Client: The target is a profilin from Sordariomyceta fungi, a small protein that binds actin; the sequence may cover one domain of it.
Target sequence: MKNLASILNATGAAVDKAHAEGVHVNSERYVVTKIDERSMYCRQGKTGIVVVKTKQAILVGHYPEHVQAGNAAQTVEALADYLIKVGY
The binder is a nanobody, numbered straight along its chain.
Starting binder: QVQLVESGGGLVQAGGSLRLSCAASGFTFPPLGTAWYRQAPGKEREWVAAIVEILDDIKYADSVKGRFTISRDNAKNTVYLQMNSLKPEDTAVYYCYVLSYGEYWGQGTQVTVSA

In silico complex, binder last:
Amino acid sequence: MKNLASILNATGAAVDKAHAEGVHVNSERYVVTKIDERSMYCRQGKTGIVVVKTKQAILVGHYPEHVQAGNAAQTVEALADYLIKVGY
Amino acid sequence: QVQLVESGGGLVQAGGSLRLSCAASGFTFPPLGTAWYRQAPGKEREWVAAIVEILDDIKYADSVKGRFTISRDNAKNTVYLQMNSLKPEDTAVYYCYVLSYGEYWGQGTQVTVSA
Repeated sequence: MKNLASILNATGAAVDKAHAEGVHVNSERYVVTKIDERSMYCRQGKTGIVVVKTKQAILVGHYPEHVQAGNAAQTVEALADYLIKVGY
Repeated sequence: QVQLVESGGGLVQAGGSLRLSCAASGFTFPPLGTAWYRQAPGKEREWVAAIVEILDDIKYADSVKGRFTISRDNAKNTVYLQMNSLKPEDTAVYYCYVLSYGEYWGQGTQVTVSA
């Protein structure tokens, strides 16, 4: 998971490379579907990973095939908002 | 289906106490976060007290520290807000909030603190 945090903090060329080549988590390649200053969404088939950072934490949610990517992202984003609101 | 039902609101004089309850049902998973929010007339909804279950922590807004206590009774699946030393500024509709599979809100309970 360390590489996920550095991608979120990266600038244009590193972000472009992540979109073009995907990212590796535990030696498994994932396709990046979204990346911005705080969030990265990536998929491997019907499963995927949602990464959202706050001021003091990086949240990583892996979702299985039966969970829709949008619902997983919404849950992790809501948790990030909640943590930021209460001071994390 | 998730349901949150608040109770315990009412009218109280400044300096008094109230205990709010939020009975929760219909959860498939443990909550990720639990909180009380409030909304005074003409103001935005603001958080007041939170249990951060995933970090095993409890947080309070500065305006209520030392006066309010959030707690949970897992056997009853109920969250409480003990409000002491109430001030007129605490007058608001108080909402229970749970983050689990999505965000869930109660319908609110009115707390009115008279001078």
Where does it sit?

Consultant: Mainly on the target's last helix, along Ala78, Leu79, Tyr82, Lys85 and Val86, and on Tyr88 just beyond. That surface is mostly greasy, with two tyrosines and a lysine. Binder CDR2 covers much of it: Ala50 and Val52 pack on target Tyr82, Leu55 on target Tyr88. CDR3 Leu99 reaches target Ala78 and Leu79, and framework Trp47 covers target Lys85 and Val86. Every structure and binding effect we discuss is computed; none has been measured.

Client: The first trial is Lys59Arg, at the end of CDR2. Is the variant a stronger binder?

Consultant: No, it is predicted to bind about as well, so the incumbent keeps Lys59. The lysine packs on target Val86 and Tyr88. The arginine stays on Tyr88, adds a hydrogen bond to it and another to the backbone of Val86, while Leu32 elsewhere loses its packing on target Leu79. Both side chains are long and positively charged, which may be why the swap is tolerated.

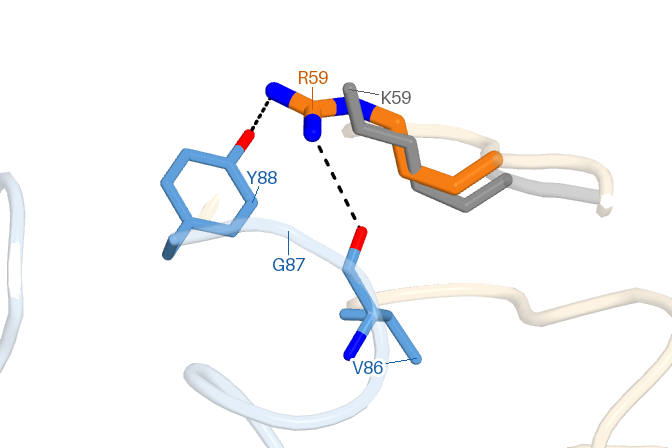
Lys59Arg beside target Val86, Gly87 and Tyr88, with the old side chain gray, the new one orange and the target's residues blue. Dashes in these pictures mark polar contacts in a single prediction; the description keeps to bonds found in a majority of the models.

Client: Next is Ala35Phe, in CDR1. Label it as gain, loss or neutral with respect to binding.

Consultant: Loss, by prediction; the incumbent stays. Ala35 is a small residue that only grazes target Tyr82. With phenylalanine there, the model no longer places the binder reliably, so there are no new contacts to read. The likely problem is size: the ring is far bulkier than a methyl group.

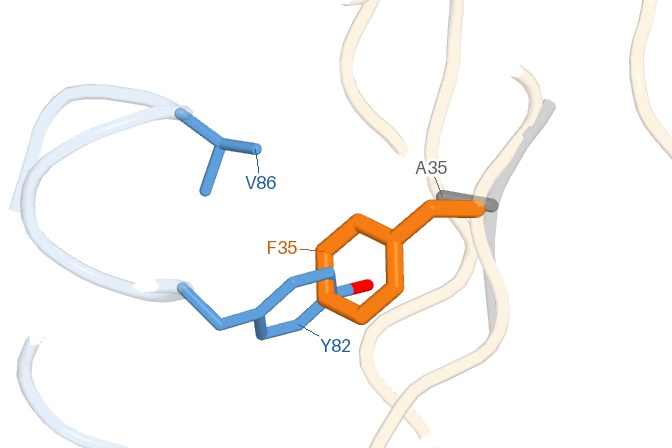
Ala35Phe, laid onto the earlier design's pose, near target Tyr82 and Val86.

Client: Val52Met sits mid-CDR2. Should I prioritize it when choosing which binders to make?

Consultant: No, deprioritize it; predicted binding falls, and Val52 stays in the incumbent. Valine packs on target Tyr82. The methionine version has no dependable placement. Both residues are greasy, so polarity is not the issue; methionine's longer, more flexible chain may suit this spot less well.

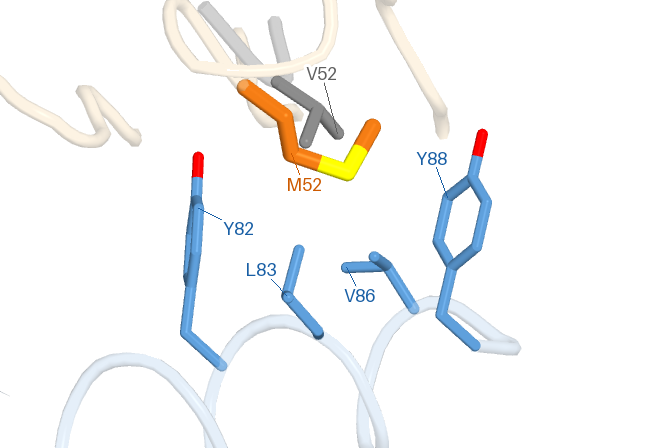
Val52Met near target Tyr82, Leu83, Val86 and Tyr88.

Client: Now a triple, Gly33Leu/Asp57Trp/Glu103Pro, with one mutation in each CDR. Is the binder improved by it?

Consultant: It appears not; modelled binding worsens, and the incumbent is unchanged. Before, Gly33 lightly meets target Tyr82, Asp57 hydrogen-bonds to target Tyr88, and Glu103 packs on target Ala78. Afterwards none of these can be placed with confidence. Tryptophan cannot supply aspartate's charge, which may matter, but the trial cannot say which mutation does the harm.

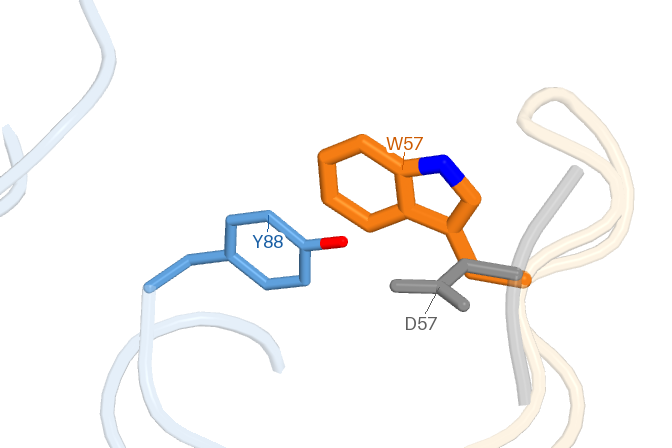
Asp57Trp, laid onto the earlier design's pose, near target Tyr88.

Client: Ala35Leu/Leu55Arg/Ser100Ala touches CDR1, CDR2 and CDR3. Is that variant a stronger binder?

Consultant: No, it's a weaker binder by prediction, and none of the three is carried forward. Leu55 packs on target Tyr88, while Ala35 and Ser100 make only light contact with target Tyr82 and Thr75. The changed binder has no trustworthy pose. A charged arginine in place of greasy Leu55 is a plausible culprit, though the three mutations are not separated.

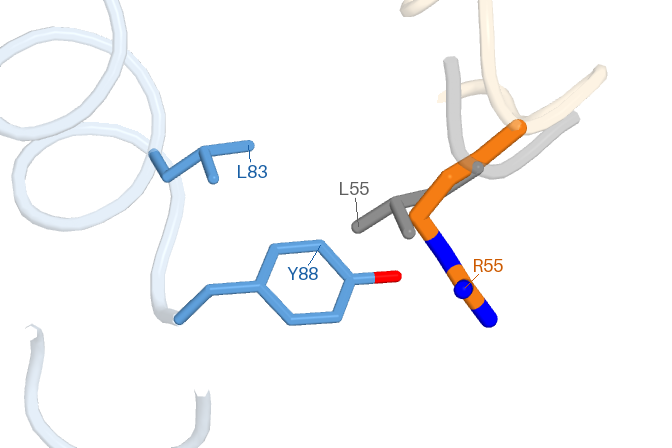
Leu55Arg, laid onto the earlier design's pose, near target Leu83 and Tyr88.

Client: Gly33Ile/Leu55Ile pairs CDR1 with CDR2. Gain, loss or neutral?

Consultant: Loss, as modelled; the incumbent holds. Gly33 has only slight contact with target Tyr82, and Leu55 packs on target Tyr88. Neither replacement settles into a clear position. Isoleucine is as greasy as leucine, so the bulk added at Gly33 may be the larger problem, but that remains a guess.

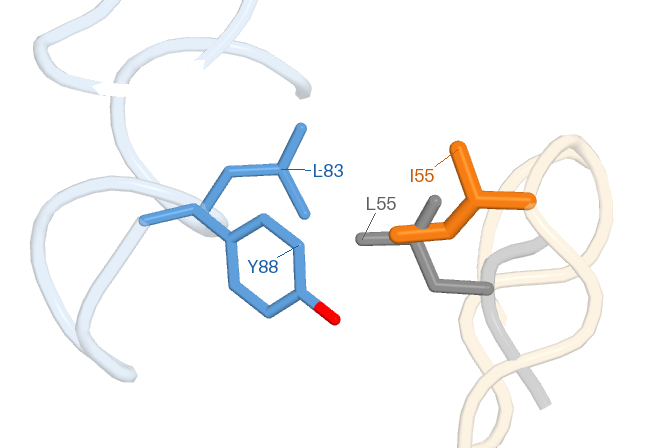
Leu55Ile near target Leu83 and Tyr88.

Client: Tyr101Leu is a single mutation in CDR3. Should I prioritize it?

Consultant: Yes, prioritize it; predicted binding rises, and Leu101 enters the incumbent. Tyr101 only brushes target Val67. Leu101 lightly reaches Val67, Asn71 and Thr75. A smaller, greasy side chain may fit this edge better, though such light contacts explain the gain only in part.

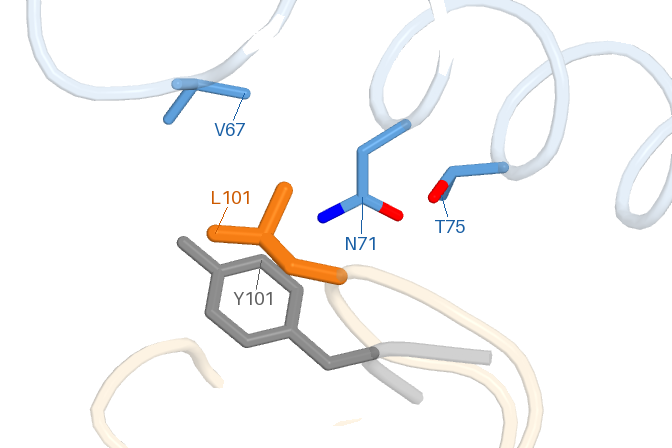
Tyr101Leu near target Val67, Asn71 and Thr75.

Client: On that background comes Phe29Ser/Leu55Phe, in CDR1 and CDR2. Is the binder improved by it?

Consultant: It appears so, by prediction, and both mutations join the incumbent. Residue 29 has no lasting target contact before or after. At 55, leucine packs on target Tyr88, whereas phenylalanine covers both Leu83 and Tyr88, and Val52 now packs on Tyr88 too. The broader aromatic surface at 55 probably helps, but the pair was tried together, so Ser29 may contribute.

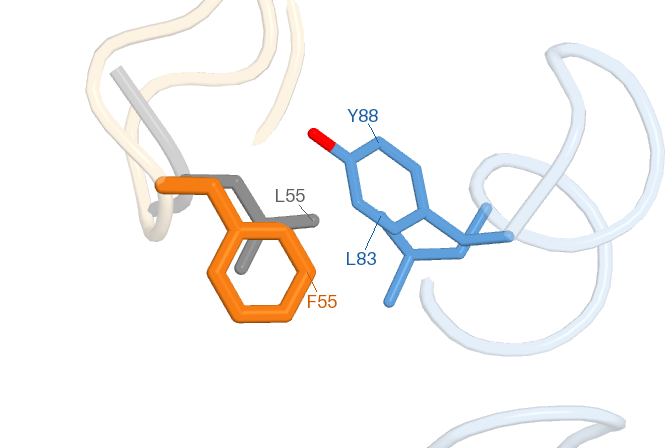
Leu55Phe near target Leu83 and Tyr88.

Client: Back to CDR1, with Ala35Gly. Is this variant a stronger binder?

Consultant: No, it's predicted to be a weaker binder, so Ala35 remains. In the current incumbent Ala35 packs on target Tyr82; glycine barely meets it. Losing even one methyl group seems to cost greasy contact here. Since phenylalanine also does worse at 35, alanine's size looks close to right.

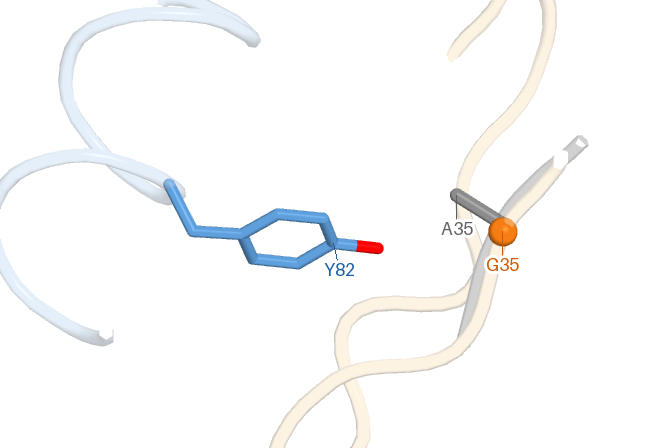
Ala35Gly near target Tyr82.

Client: Leu32Phe/Gly33Asn/Ile54Ala changes two CDR1 residues and one in CDR2. How would you label it?

Consultant: Loss, and a large one by prediction; the incumbent stands. Leu32 packs on target Leu79, Ile54 on target Leu83, and Gly33 lightly touches target Tyr82. The model offers no firm placement for the replacements. Cutting isoleucine down to alanine removes greasy surface facing a leucine, a likely part of the cost, but the shares cannot be divided.

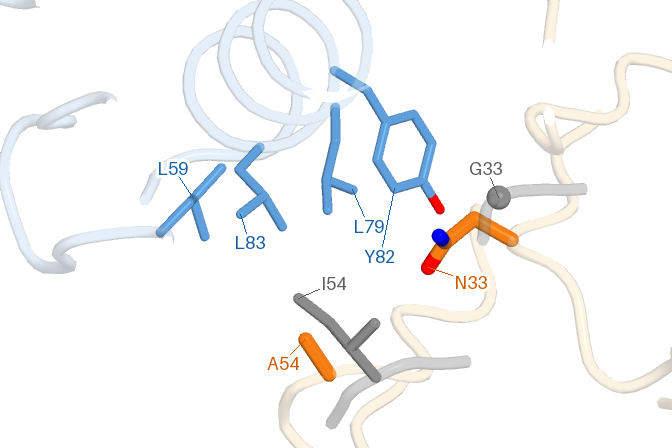
Gly33Asn and Ile54Ala near target Leu59, Leu79, Tyr82 and Leu83.

Client: Phe55Leu/Leu101Tyr puts the starting residues back at both positions. Should it be prioritized?

Consultant: No, deprioritize it; predicted binding falls, and Phe55 and Leu101 are kept. Leu55 holds target Tyr88 but gives up Leu83. Tyr101 only grazes Thr75, and Gly102 loses its backbone hydrogen bond to that same threonine. Packing by Ala35 on Tyr82 and by Val52 on Tyr88 goes as well. Less greasy cover at 55 fits the result, though the two reversals come together.

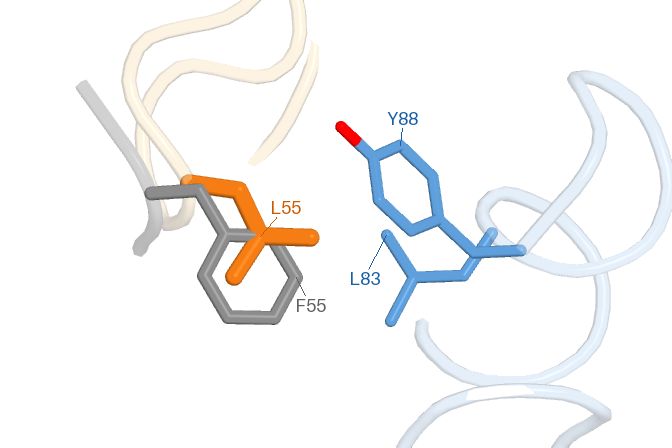
Phe55Leu near target Leu83 and Tyr88.

Client: Ala50Thr is a single change at the start of CDR2. Is the binder improved by it?

Consultant: It appears not; modelled binding worsens by a large margin, and Ala50 stays. The alanine packs on target Tyr82. With threonine, no reliable pose emerges. Threonine is both larger and more polar, and either could upset a close, greasy contact.

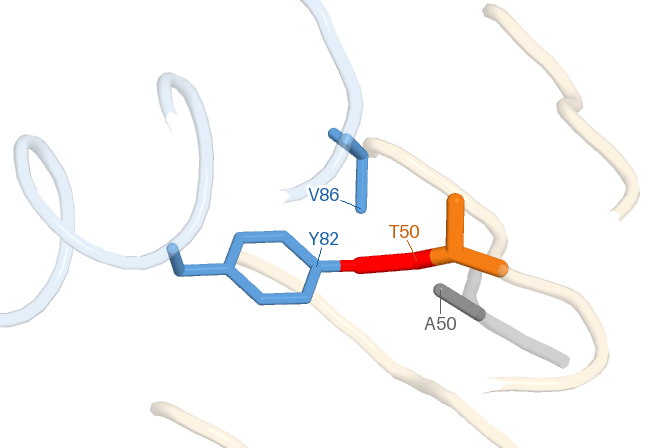
Ala50Thr near target Tyr82 and Val86.

Client: Thr34Gln/Gly102Pro joins CDR1 and CDR3. Is that a stronger binder?

Consultant: No, a weaker one by prediction, so neither is carried forward. Residue 34 keeps its backbone hydrogen bond to target Tyr82 with glutamine in place. Residue 102 loses its backbone bond to target Thr75, perhaps because proline makes the chain more rigid. Other packing is reshuffled: Ala50 moves from Tyr82 to Val86, and Glu103 leaves Ala78. Each mutation's share is unknown.

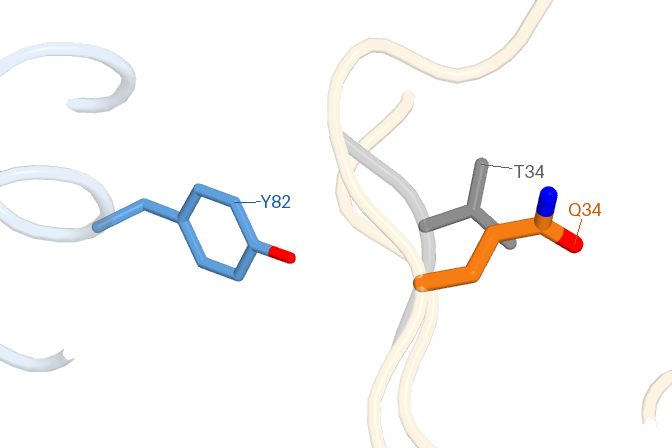
Thr34Gln near target Tyr82.

Client: Phe55Tyr/Asp57Gly/Leu101Val has two mutations in CDR2 and one in CDR3. Gain, loss or neutral?

Consultant: Loss, by prediction; the incumbent is unchanged. Tyr55 still packs on target Leu83 and Tyr88, as Phe55 does. Asp57, however, has a hydrogen bond to target Tyr88 that glycine, lacking a side chain, does not replace. Val101 keeps only a light touch on Thr75. The missing bond is a reasonable suspect, not a proven one.

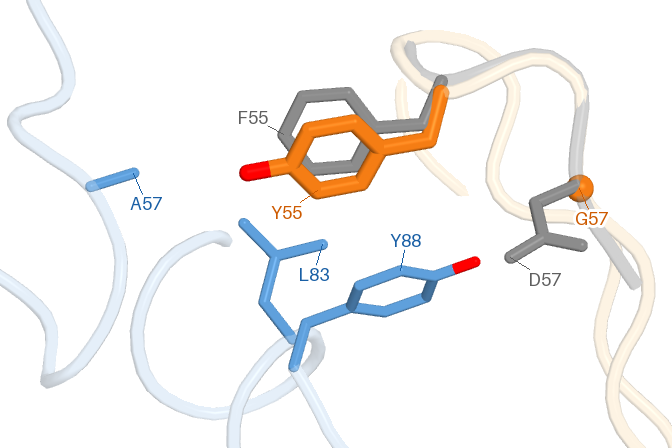
Phe55Tyr and Asp57Gly near target Ala57, Leu83 and Tyr88.

Client: Leu99Ile/Leu101Asn/Gly102Arg falls entirely in CDR3. Should I prioritize it?

Consultant: Yes, prioritize it; predicted binding rises, and all three enter the incumbent. Ile99 packs on target Ala78 and Leu79 just as Leu99 does. The backbone hydrogen bond to target Thr75 passes from residue 102 to Asn101, while Arg102 only skims that threonine. Val52 gains packing on Tyr82 and Ala35 loses it. Keeping the greasy contact and the Thr75 bond may matter, but the contacts do not clearly explain the improvement or divide the credit.

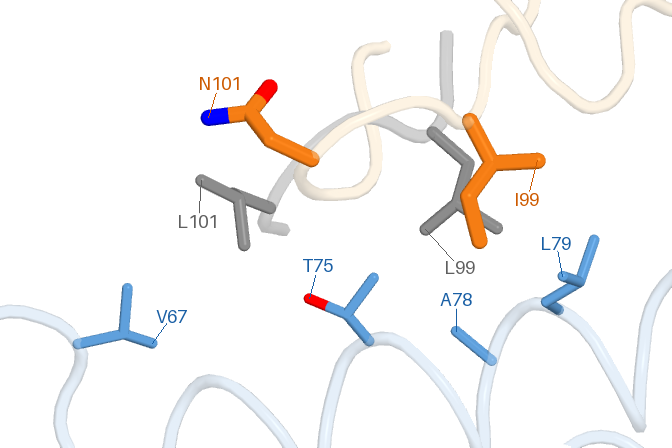
Leu99Ile and Leu101Asn near target Val67, Thr75, Ala78 and Leu79.

Client: Gly33Ser/Asn101Gly follows, in CDR1 and CDR3. Is the binder improved by it?

Consultant: It appears not; binding is predicted to worsen greatly, and the incumbent stays. Ser33 actually gains a hydrogen bond and packing on target Tyr82. Yet Gly101 loses the backbone bond to Thr75, Thr34 loses its backbone bond to Tyr82, Trp47 loses its bond to the backbone of Lys85, and Ala50 no longer packs on Tyr82. One new polar contact probably cannot repay all that.

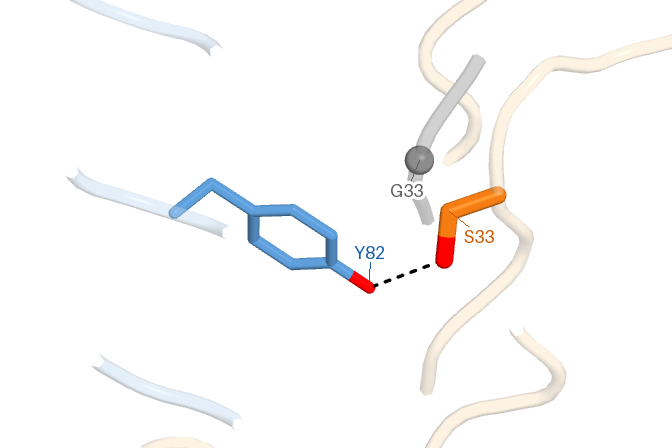
Gly33Ser near target Tyr82.

Client: Phe55Leu/Ile99Thr changes CDR2 and CDR3. Is this variant a stronger binder?

Consultant: No, it's expected to be a much weaker binder, so Phe55 and Ile99 remain. Leu55 still packs on target Leu83 and Tyr88. Ile99 leaves more of a gap: it packs on Ala78 and Leu79, whereas Thr99 packs on Tyr82 instead. A more polar side chain facing a greasy patch is a likely cost, though the pair is not separated.

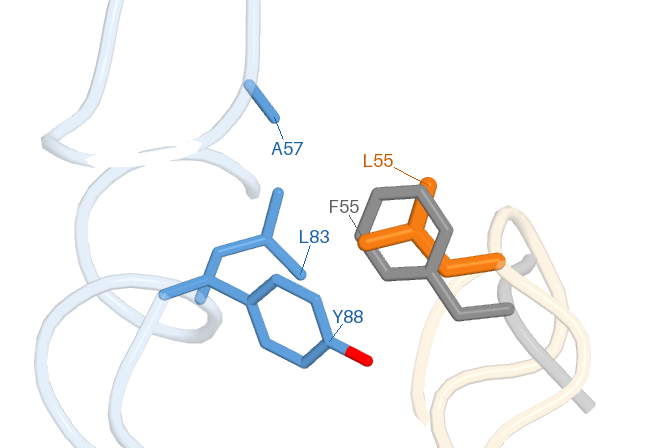
Phe55Leu near target Ala57, Leu83 and Tyr88.

Client: And Ile54Leu/Ser100Asp, in CDR2 and CDR3. How do you label it?

Consultant: Loss, as predicted; neither is adopted. Ile54 packs on target Leu79 and Leu83, but Leu54 merely skims them and Leu59. Residue 100 lightly meets Thr75 either way. Leucine is equally greasy, so its different branching may fit less snugly; the added negative charge at 100 could also matter.

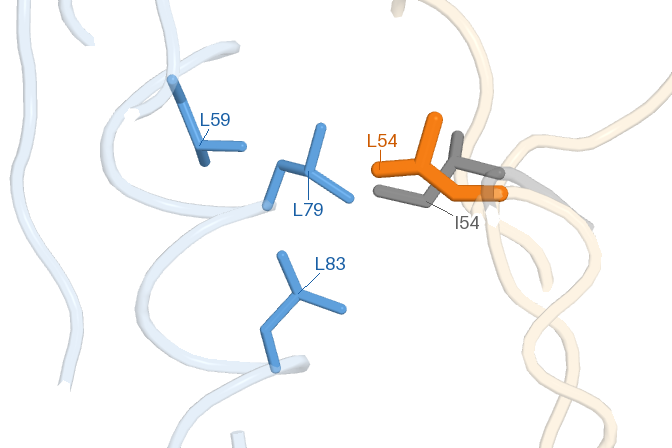
Ile54Leu near target Leu59, Leu79 and Leu83.

Client: Which design is the incumbent after all that?

Consultant: The one carrying Phe29Ser, Leu55Phe, Leu99Ile, Tyr101Asn and Gly102Arg relative to the start. It is predicted to bind far better than the starting design, with moderate confidence in its modelled interface.
Final binder: QVQLVESGGGLVQAGGSLRLSCAASGFTSPPLGTAWYRQAPGKEREWVAAIVEIFDDIKYADSVKGRFTISRDNAKNTVYLQMNSLKPEDTAVYYCYVISNREYWGQGTQVTVSA

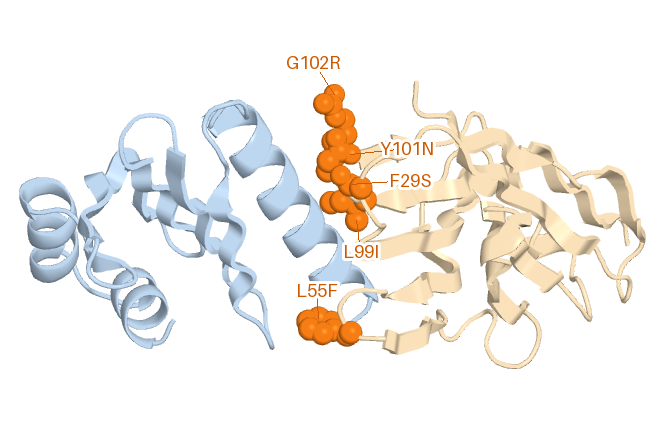
The whole final complex, with the target pale blue, the binder pale orange and the side chains that differ from the start shown as orange spheres.

Client: So what does this target want from a binder?

Consultant: The predictions favor a greasy, closely fitted surface along the helix, framed by a few hydrogen bonds. Against target Tyr82, keep residues small or compact: Ala35, Ala50 and Val52 each do worse when changed alone. Gly33 is best left as it is, since every replacement appears in a losing combination, even the serine that gains contacts.

Over target Leu79, Leu83 and Tyr88, the predictions favor Ile54 and a broad aromatic at 55. Phenylalanine arrives there in a winning pair, and both returns to leucine lose, though always with a partner. At 99, use leucine or isoleucine against Ala78 and Leu79; threonine appears only in a heavy loss.

At the edges, a long positive side chain suits 59, and Asp57 is worth keeping for its bond to Tyr88. Near Thr75, a backbone hydrogen bond from 101 or 102 looks useful. Leucine beats tyrosine at 101 on its own, while asparagine improves matters only as part of a trio.

Avoid bulk at 35, threonine at 50, and charge or lost greasy surface where the binder meets the leucines. Be wary of proline at 102 or 103, though neither was tested alone.